The site on TusB, a sulfurtransferase complex subunit from Gammaproteobacteria, mixes greasy and aromatic side chains with polar groups and exposed strand backbone. A binder has to cover the nonpolar surface without leaving buried polar atoms unpaired. The binder here is a nanobody, numbered sequentially along its chain and not by an antibody scheme. All structures and binding changes come from a computational model's assessment of predicted interfaces, and none is measured.

Target: MVLHHLYGQQQLADCLALVGANDTLLIMDAGLLEVAGDALSALPCAVMLLNDTEFYGTDHSGPPVIDTSGWLELVCQHPHSMSWT

Starting nanobody: QVQLVESGGGLVQAGGSLRLSCAASGYTSSIKDVGWFRQAPGKEREGVAAMFTGIGRTLYADSVKGRFTISRDKGKNTVYLQMDSLKPEDTATYYCAALVLSSSGLGEMHWGQGTQVTVSS

Each mutant is compared with the parent sequence, meaning the best design up to that point.

## Mutant 1: L99N

Swapped into the parent sequence, L99N does not alter predicted binding. In CDR3, Leu99 rests against the target's Ser81, and Asn99 hydrogen-bonds to it instead. The binder's Arg57 loses some contact with target Asn51 and Asp52. The changes may cancel, and the edit is not kept.

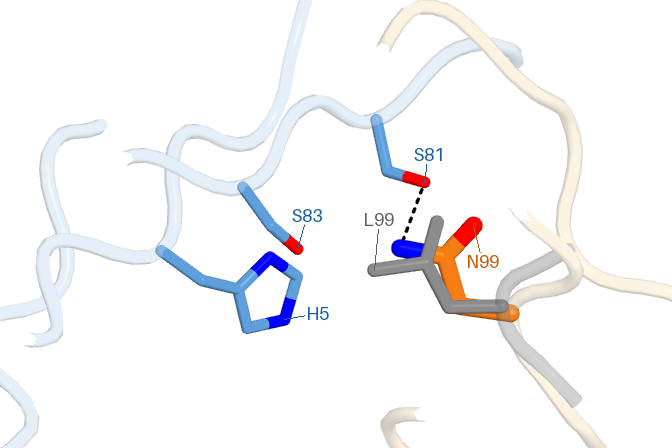
L99N near target His5, Ser81 and Ser83, with the old side chain gray, the new one orange and target residues blue, as in all close-ups. Throughout, dashed lines are the polar contacts of just the one model drawn; the text goes by what most predictions agree on, which may be fewer bonds.

## Mutant 2: G105P

I'd call G105P neutral for predicted binding. Gly105 in CDR3 only grazes the target's Ser83, whereas Pro105 forms a backbone-to-backbone hydrogen bond with it. Proline restricts a loop's shape, but the added bond brings no evident benefit, so glycine stays.

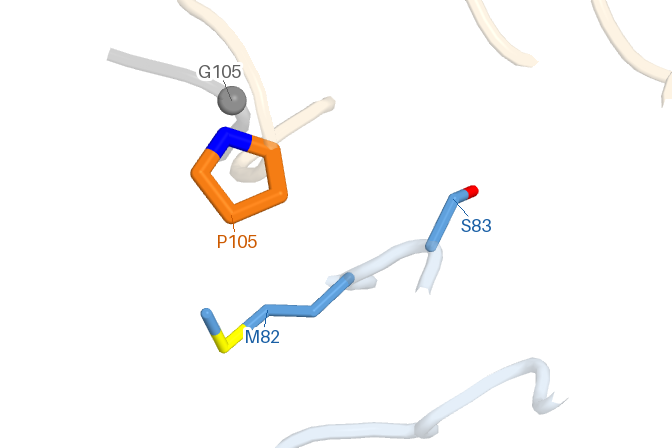
G105P beside target Met82 and Ser83.

## Mutant 3: G54D

Carrying G54D, the binder is unchanged in modelled binding. Gly54 in CDR2 has no consistent partner, while Asp54 reaches the target's Tyr7. A carboxylate lying against a ring without a hydrogen bond probably offers little. The parent sequence stands.

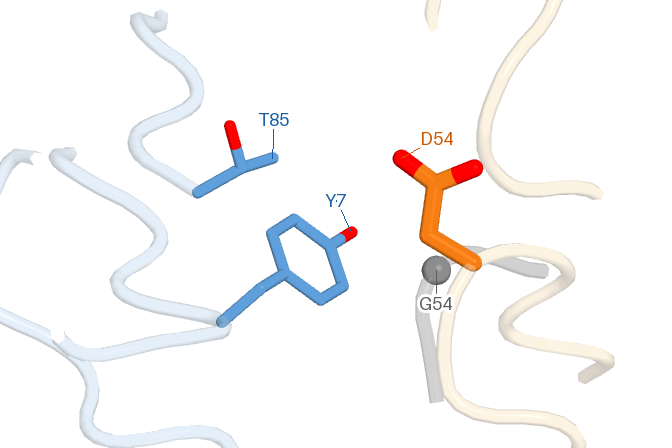
G54D with target Tyr7 and Thr85.

## Mutant 4: L106V

With L106V, the binder's predicted hold is unchanged. Leu106 in CDR3 lies against the target's Met82, which the shorter valine hardly reaches. This hydrophobic contact seems to contribute little, though leucine is retained.

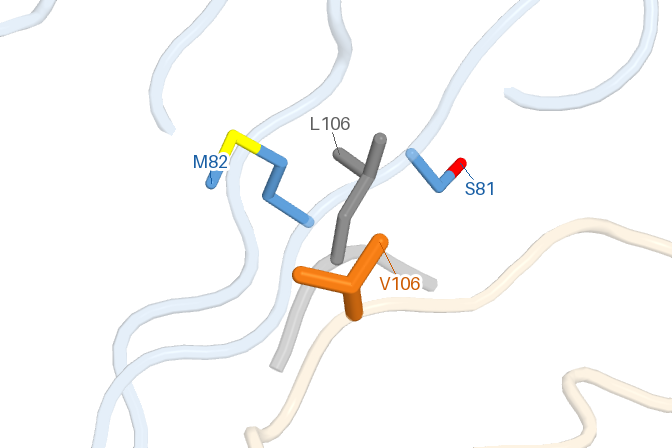
L106V beside target Ser81 and Met82.

## Mutant 5: G35R

For G35R, the computed verdict on binding is unfavorable. Gly35 in CDR1 just brushes the target's Trp71, and with arginine the model finds no reliable arrangement of the complex. A long, charged side chain likely has no room against this largely nonpolar helix face. The edit is dropped.

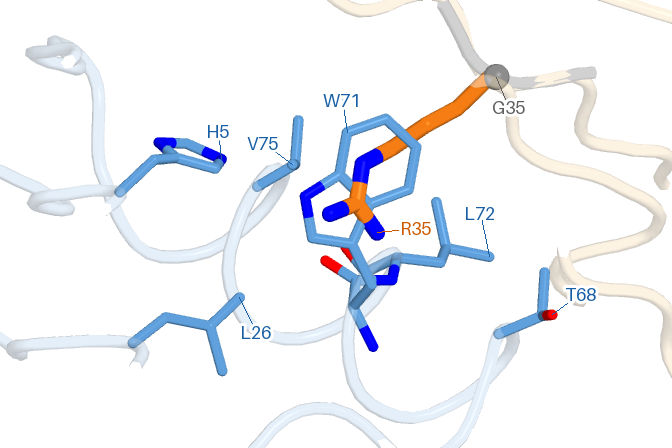
G35R laid onto the parent's pose, near target Trp71, Leu72 and Val75.

## Mutant 6: I55V

Introducing I55V leaves predicted binding where it was. Ile55 in CDR2 touches the target's Tyr7 and Met28, and valine keeps both contacts. Either branched hydrophobic side chain appears to serve, and isoleucine remains.

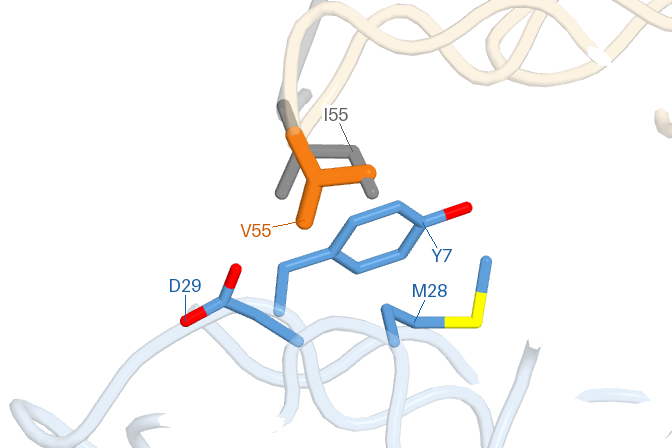
I55V near target Tyr7, Met28 and Asp29.

## Mutant 7: V34W

I'd rate V34W neutral for modelled binding. Val34 in CDR1 makes no lasting target contact, and even tryptophan only skims the target's Trp71. This side chain probably points away from the interface, where bulk adds nothing. Valine stays.

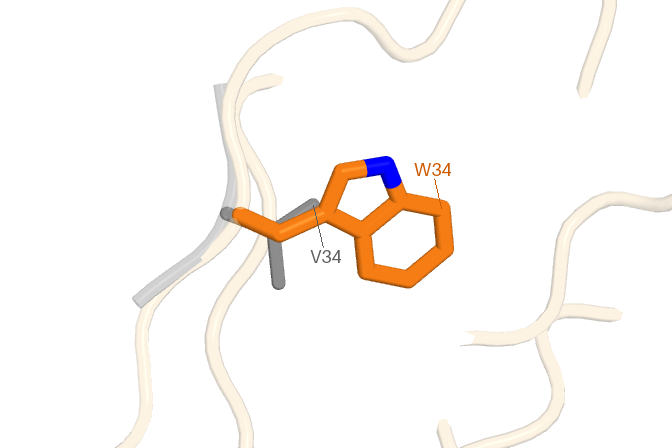
V34W, with no target residue close enough to be drawn.

## Mutant 8: M109K

With M109K in place, the binder matches the parent sequence in predicted binding. Met109 in CDR3 leans on the target's Val75 and Ser81. Lysine instead meets target Pro79 and hydrogen-bonds to the backbone of Val75 and His78, whose carbonyls would suit its amine. However, binder Arg57 loses its bond to target Asn51, and binder Leu99 leaves target Ser81. The trade looks even and is not adopted.

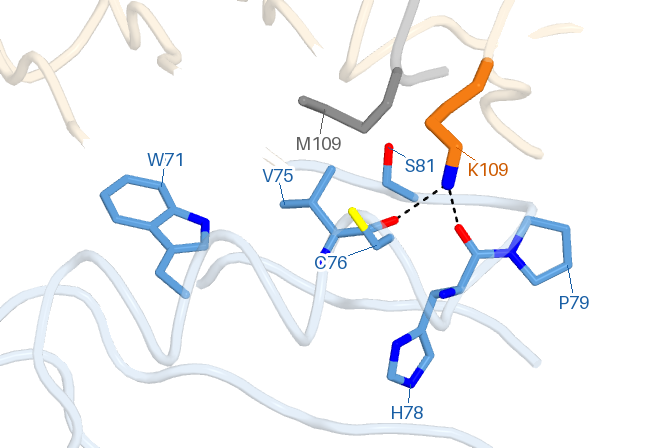
M109K near target Val75, His78, Pro79 and Ser81.

## Mutant 9: L99Y

With L99Y, the predicted hold on the target tightens. Leucine reaches only the target's Ser81, whereas tyrosine also contacts Leu3, His5, Trp71, Val75 and His80 and hydrogen-bonds to the backbone of His78. Its ring seems to fill a hollow between helix and strands, with the hydroxyl satisfying a polar group there.

Nearby, binder Leu106 gains contact with target His80, and binder Met109 settles against target Pro79 with a backbone hydrogen bond. This mutant becomes the parent sequence.

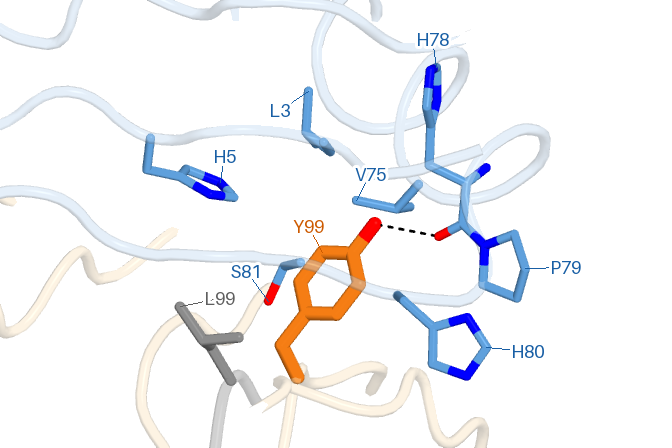
L99Y among target Leu3, His5, Val75, His78, His80 and Ser81.

## Mutant 10: Y99D

Looking at Y99D, the predicted effect on binding is unfavorable. Aspartate replaces the ring's broad contacts with a hydrogen bond to the target's Ser81, and the binder's links to His80 and Pro79 from Leu106 and Met109 disappear. New contacts elsewhere, including binder Lys32 with target Tyr7, do not compensate. A short, charged side chain presumably leaves the hollow unfilled. Tyr99 is retained.

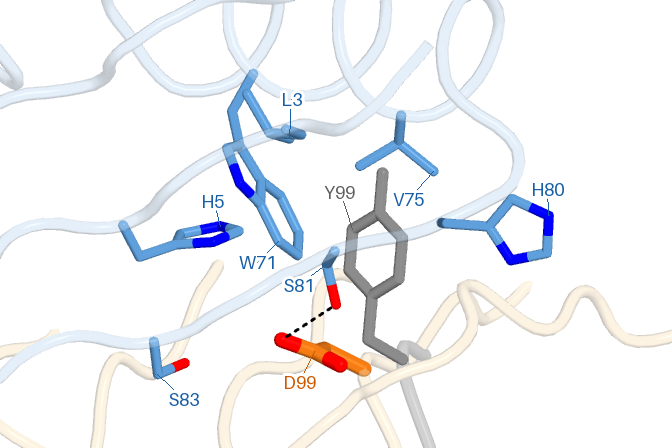
Y99D near target Leu3, His5, Trp71, Val75 and Ser81.

## Mutant 11: F52V

Swapped into the parent sequence, F52V severely impairs predicted binding. Phe52 in CDR2 nestles against the target's Met28, Leu50 and Trp71, and with valine no dependable docking emerges. Valine is hydrophobic too, so the patch probably needs the ring's reach and flat surface. The edit is dropped.

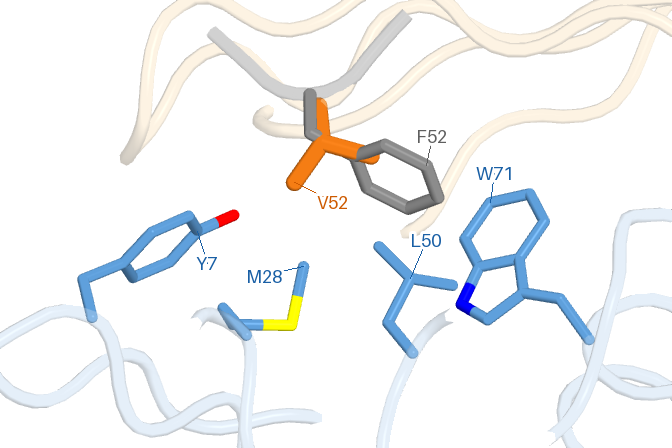
F52V laid onto the parent's pose, with target Tyr7, Met28, Leu50 and Trp71.

## Mutant 12: D33R

I'd call D33R a heavy loss for predicted binding. Asp33 in CDR1 hydrogen-bonds to the target's Tyr7 and touches Trp71. With arginine, the model cannot place the binder with confidence. The edit removes a hydrogen-bond acceptor, reverses the charge and adds bulk, and any of these could be responsible. It is not kept.

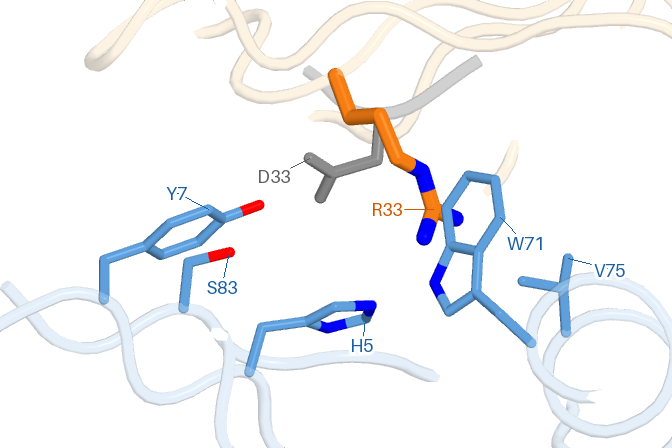
D33R near target His5, Tyr7, Trp71 and Ser83.

## Mutant 13: G107F

Carrying G107F, the binder is no different in computed binding. Gly107 in CDR3 pairs its backbone with that of the target's Ser81. Phenylalanine preserves that bond and adds contact with the same serine, while binder Glu108 meets target His80. The backbone seems to be what matters here, and glycine stays.

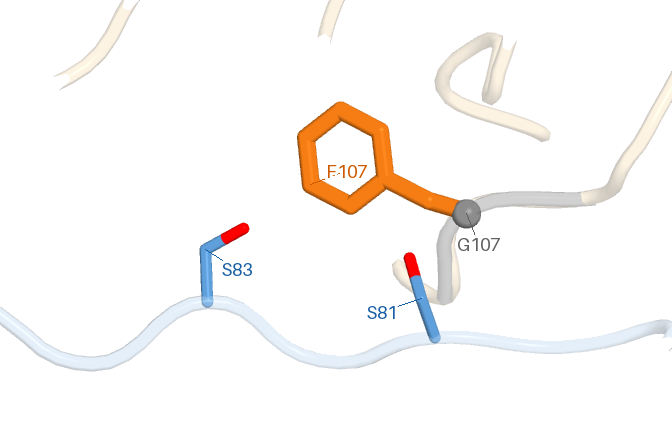
G107F beside target Ser81 and Ser83.

## Mutant 14: D33E

With D33E, the modelled hold tightens greatly. Glutamate keeps aspartate's hydrogen bond to the target's Tyr7 and its contact with Trp71, then adds contact with His5 and a hydrogen bond to Ser83. The extra methylene apparently lets the carboxylate bridge the tyrosine and serine hydroxyls, a job poorly suited to arginine. The parent sequence is now D33E+L99Y.

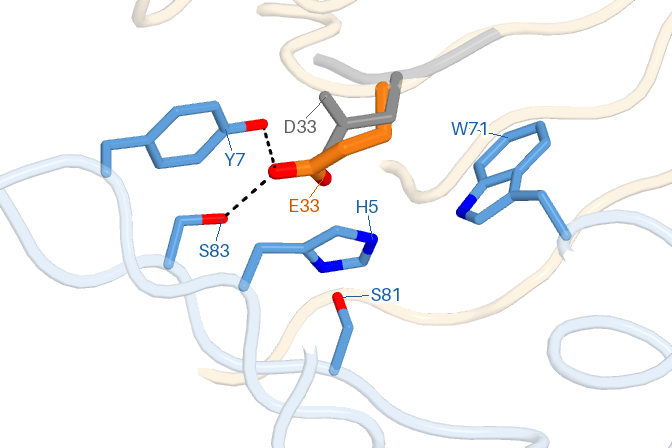
D33E among target His5, Tyr7, Trp71 and Ser83.

## Mutant 15: V34M

For V34M, the predicted binding verdict is neutral. In this background, valine and methionine alike make only glancing contact with the target's Trp71, and binder Trp111 loses touch with target Cys76. As with tryptophan, a larger residue at 34 finds little to engage. Valine remains.

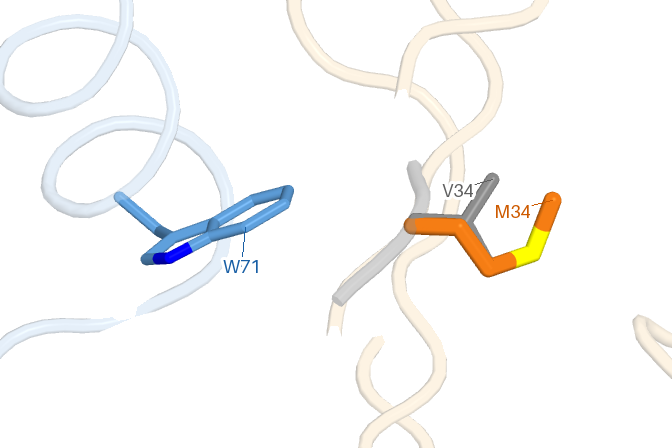
V34M near target Trp71.

## Mutant 16: R57K

Introducing R57K does not alter expected binding. Arg57 in CDR2 forms a salt bridge with the target's Asp52, hydrogen-bonds to the backbone of Met28 and Asn51, and touches Leu50. Lysine keeps just the salt bridge and the Met28 bond, which suggests the other contacts are dispensable. Arginine is retained.

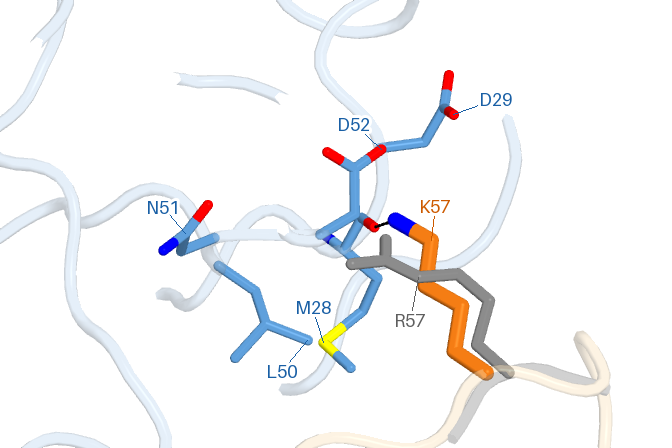
R57K with target Met28, Leu50, Asn51 and Asp52.

## Mutant 17: Y99S

I'd judge Y99S a large setback for predicted binding. Serine hydrogen-bonds to the target's Ser81 but gives up tyrosine's contacts with Leu3, His5, Val75, His78 and His80. Binder Leu106 and Met109 again lose their grip on target His80 and Pro79. A hydroxyl seems insufficient without the ring that fills the space and carries it to His78. Tyrosine stays.

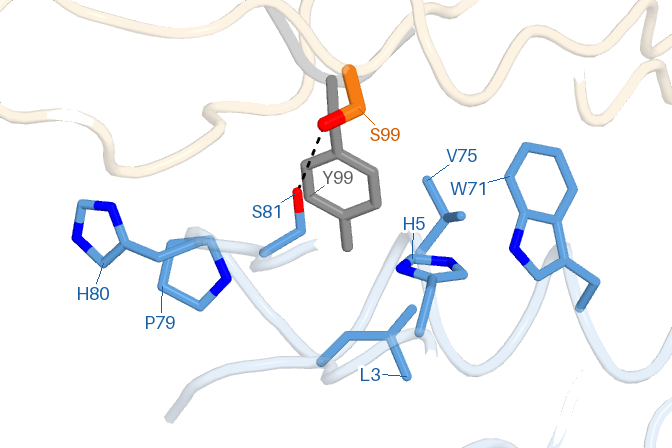
Y99S near target Leu3, His5, Val75, His80 and Ser81.

## Mutant 18: G35N

Carrying G35N, the binder is weaker in predicted binding. Asparagine contacts the target's Trp71 more fully than glycine does. Binder Gly47, Tyr99 and Trp111 gain contacts with target Ser69, Trp71 and Val75 respectively, while binder Arg57 loses its bond to target Asn51. These contacts do not explain the decline, though crowding or burial of a polar group would fit both this result and G35R. Glycine is kept.

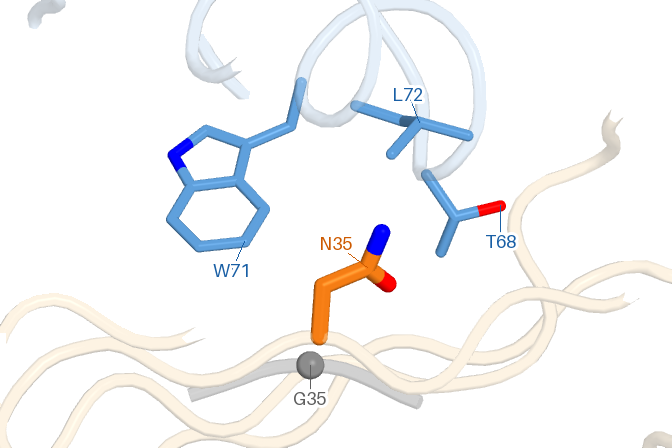
G35N near target Thr68, Trp71 and Leu72.

## Mutant 19: M109A

With M109A, the computed hold tightens. Alanine gives up methionine's contact with the target's Val75 but still touches Pro79 and keeps the backbone bond to it. In the framework, binder Arg45 gains a salt bridge with target Glu73, and binder Gly47 a backbone hydrogen bond to target Ser69. Binder Tyr99 also meets target Trp71, while binder Arg57 loses its bond to target Asn51.

A smaller side chain may let the binder settle against the helix, although G35N shows several of the same shifts and fares worse. The edit is carried forward.

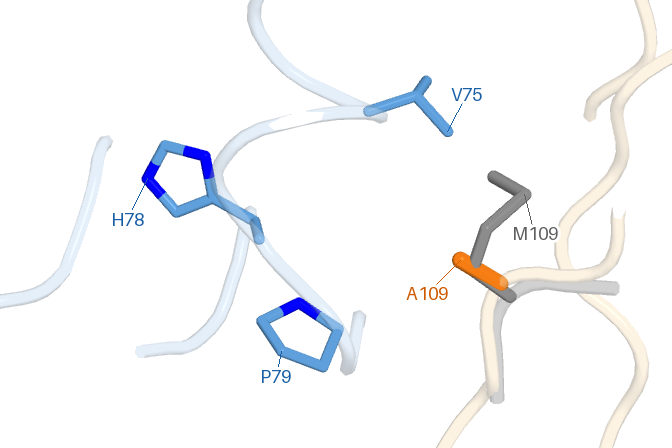
M109A near target Val75, His78 and Pro79.

## The resulting design

The best design is D33E+L99Y+M109A. It is predicted to bind far better than the starting nanobody, with a confidently modelled interface.

Final nanobody: QVQLVESGGGLVQAGGSLRLSCAASGYTSSIKEVGWFRQAPGKEREGVAAMFTGIGRTLYADSVKGRFTISRDKGKNTVYLQMDSLKPEDTATYYCAAYVLSSSGLGEAHWGQGTQVTVSS

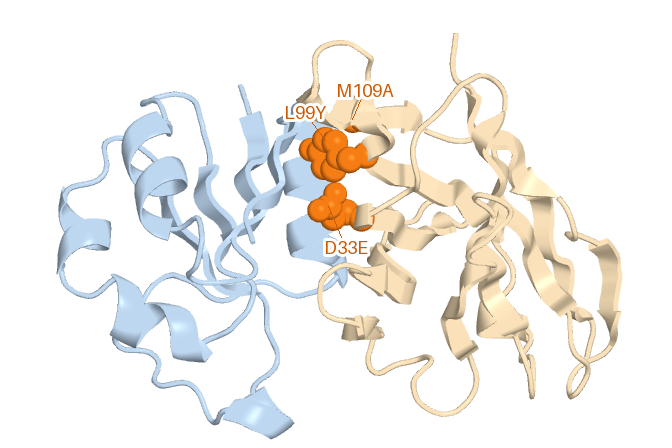
The final complex, with the target pale blue, the binder pale orange and side chains that differ from the start as orange spheres.

## What this target wants

The predictions favor a binder built around positions 33, 52 and 99. Position 33 wants an acidic side chain long enough to link the target's Tyr7 and Ser83, as glutamate does. Position 52 wants a large hydrophobic group like phenylalanine over target Met28, Leu50 and Trp71. Position 99 wants tyrosine, with its ring among target Leu3, His5, Trp71 and Val75 and a hydrogen bond to the His78 backbone.

Around these, the predictions favor glycine at 35 and alanine at 109, and accept either arginine or lysine at 57 opposite target Asp52. The backbone at binder positions 107 and 109 pairs with target Ser81 and Pro79. Framework Phe37, Arg45, Gly47 and Trp111 line the target's helix in the model, though their importance is untested.

The edits to avoid, by prediction, are arginine at 33, arginine or asparagine at 35, shrinking Phe52, and replacing Tyr99 with a small polar residue. The substitutions tried at 34, 54, 55 and 105 to 107 make little computed difference, even when they add contacts.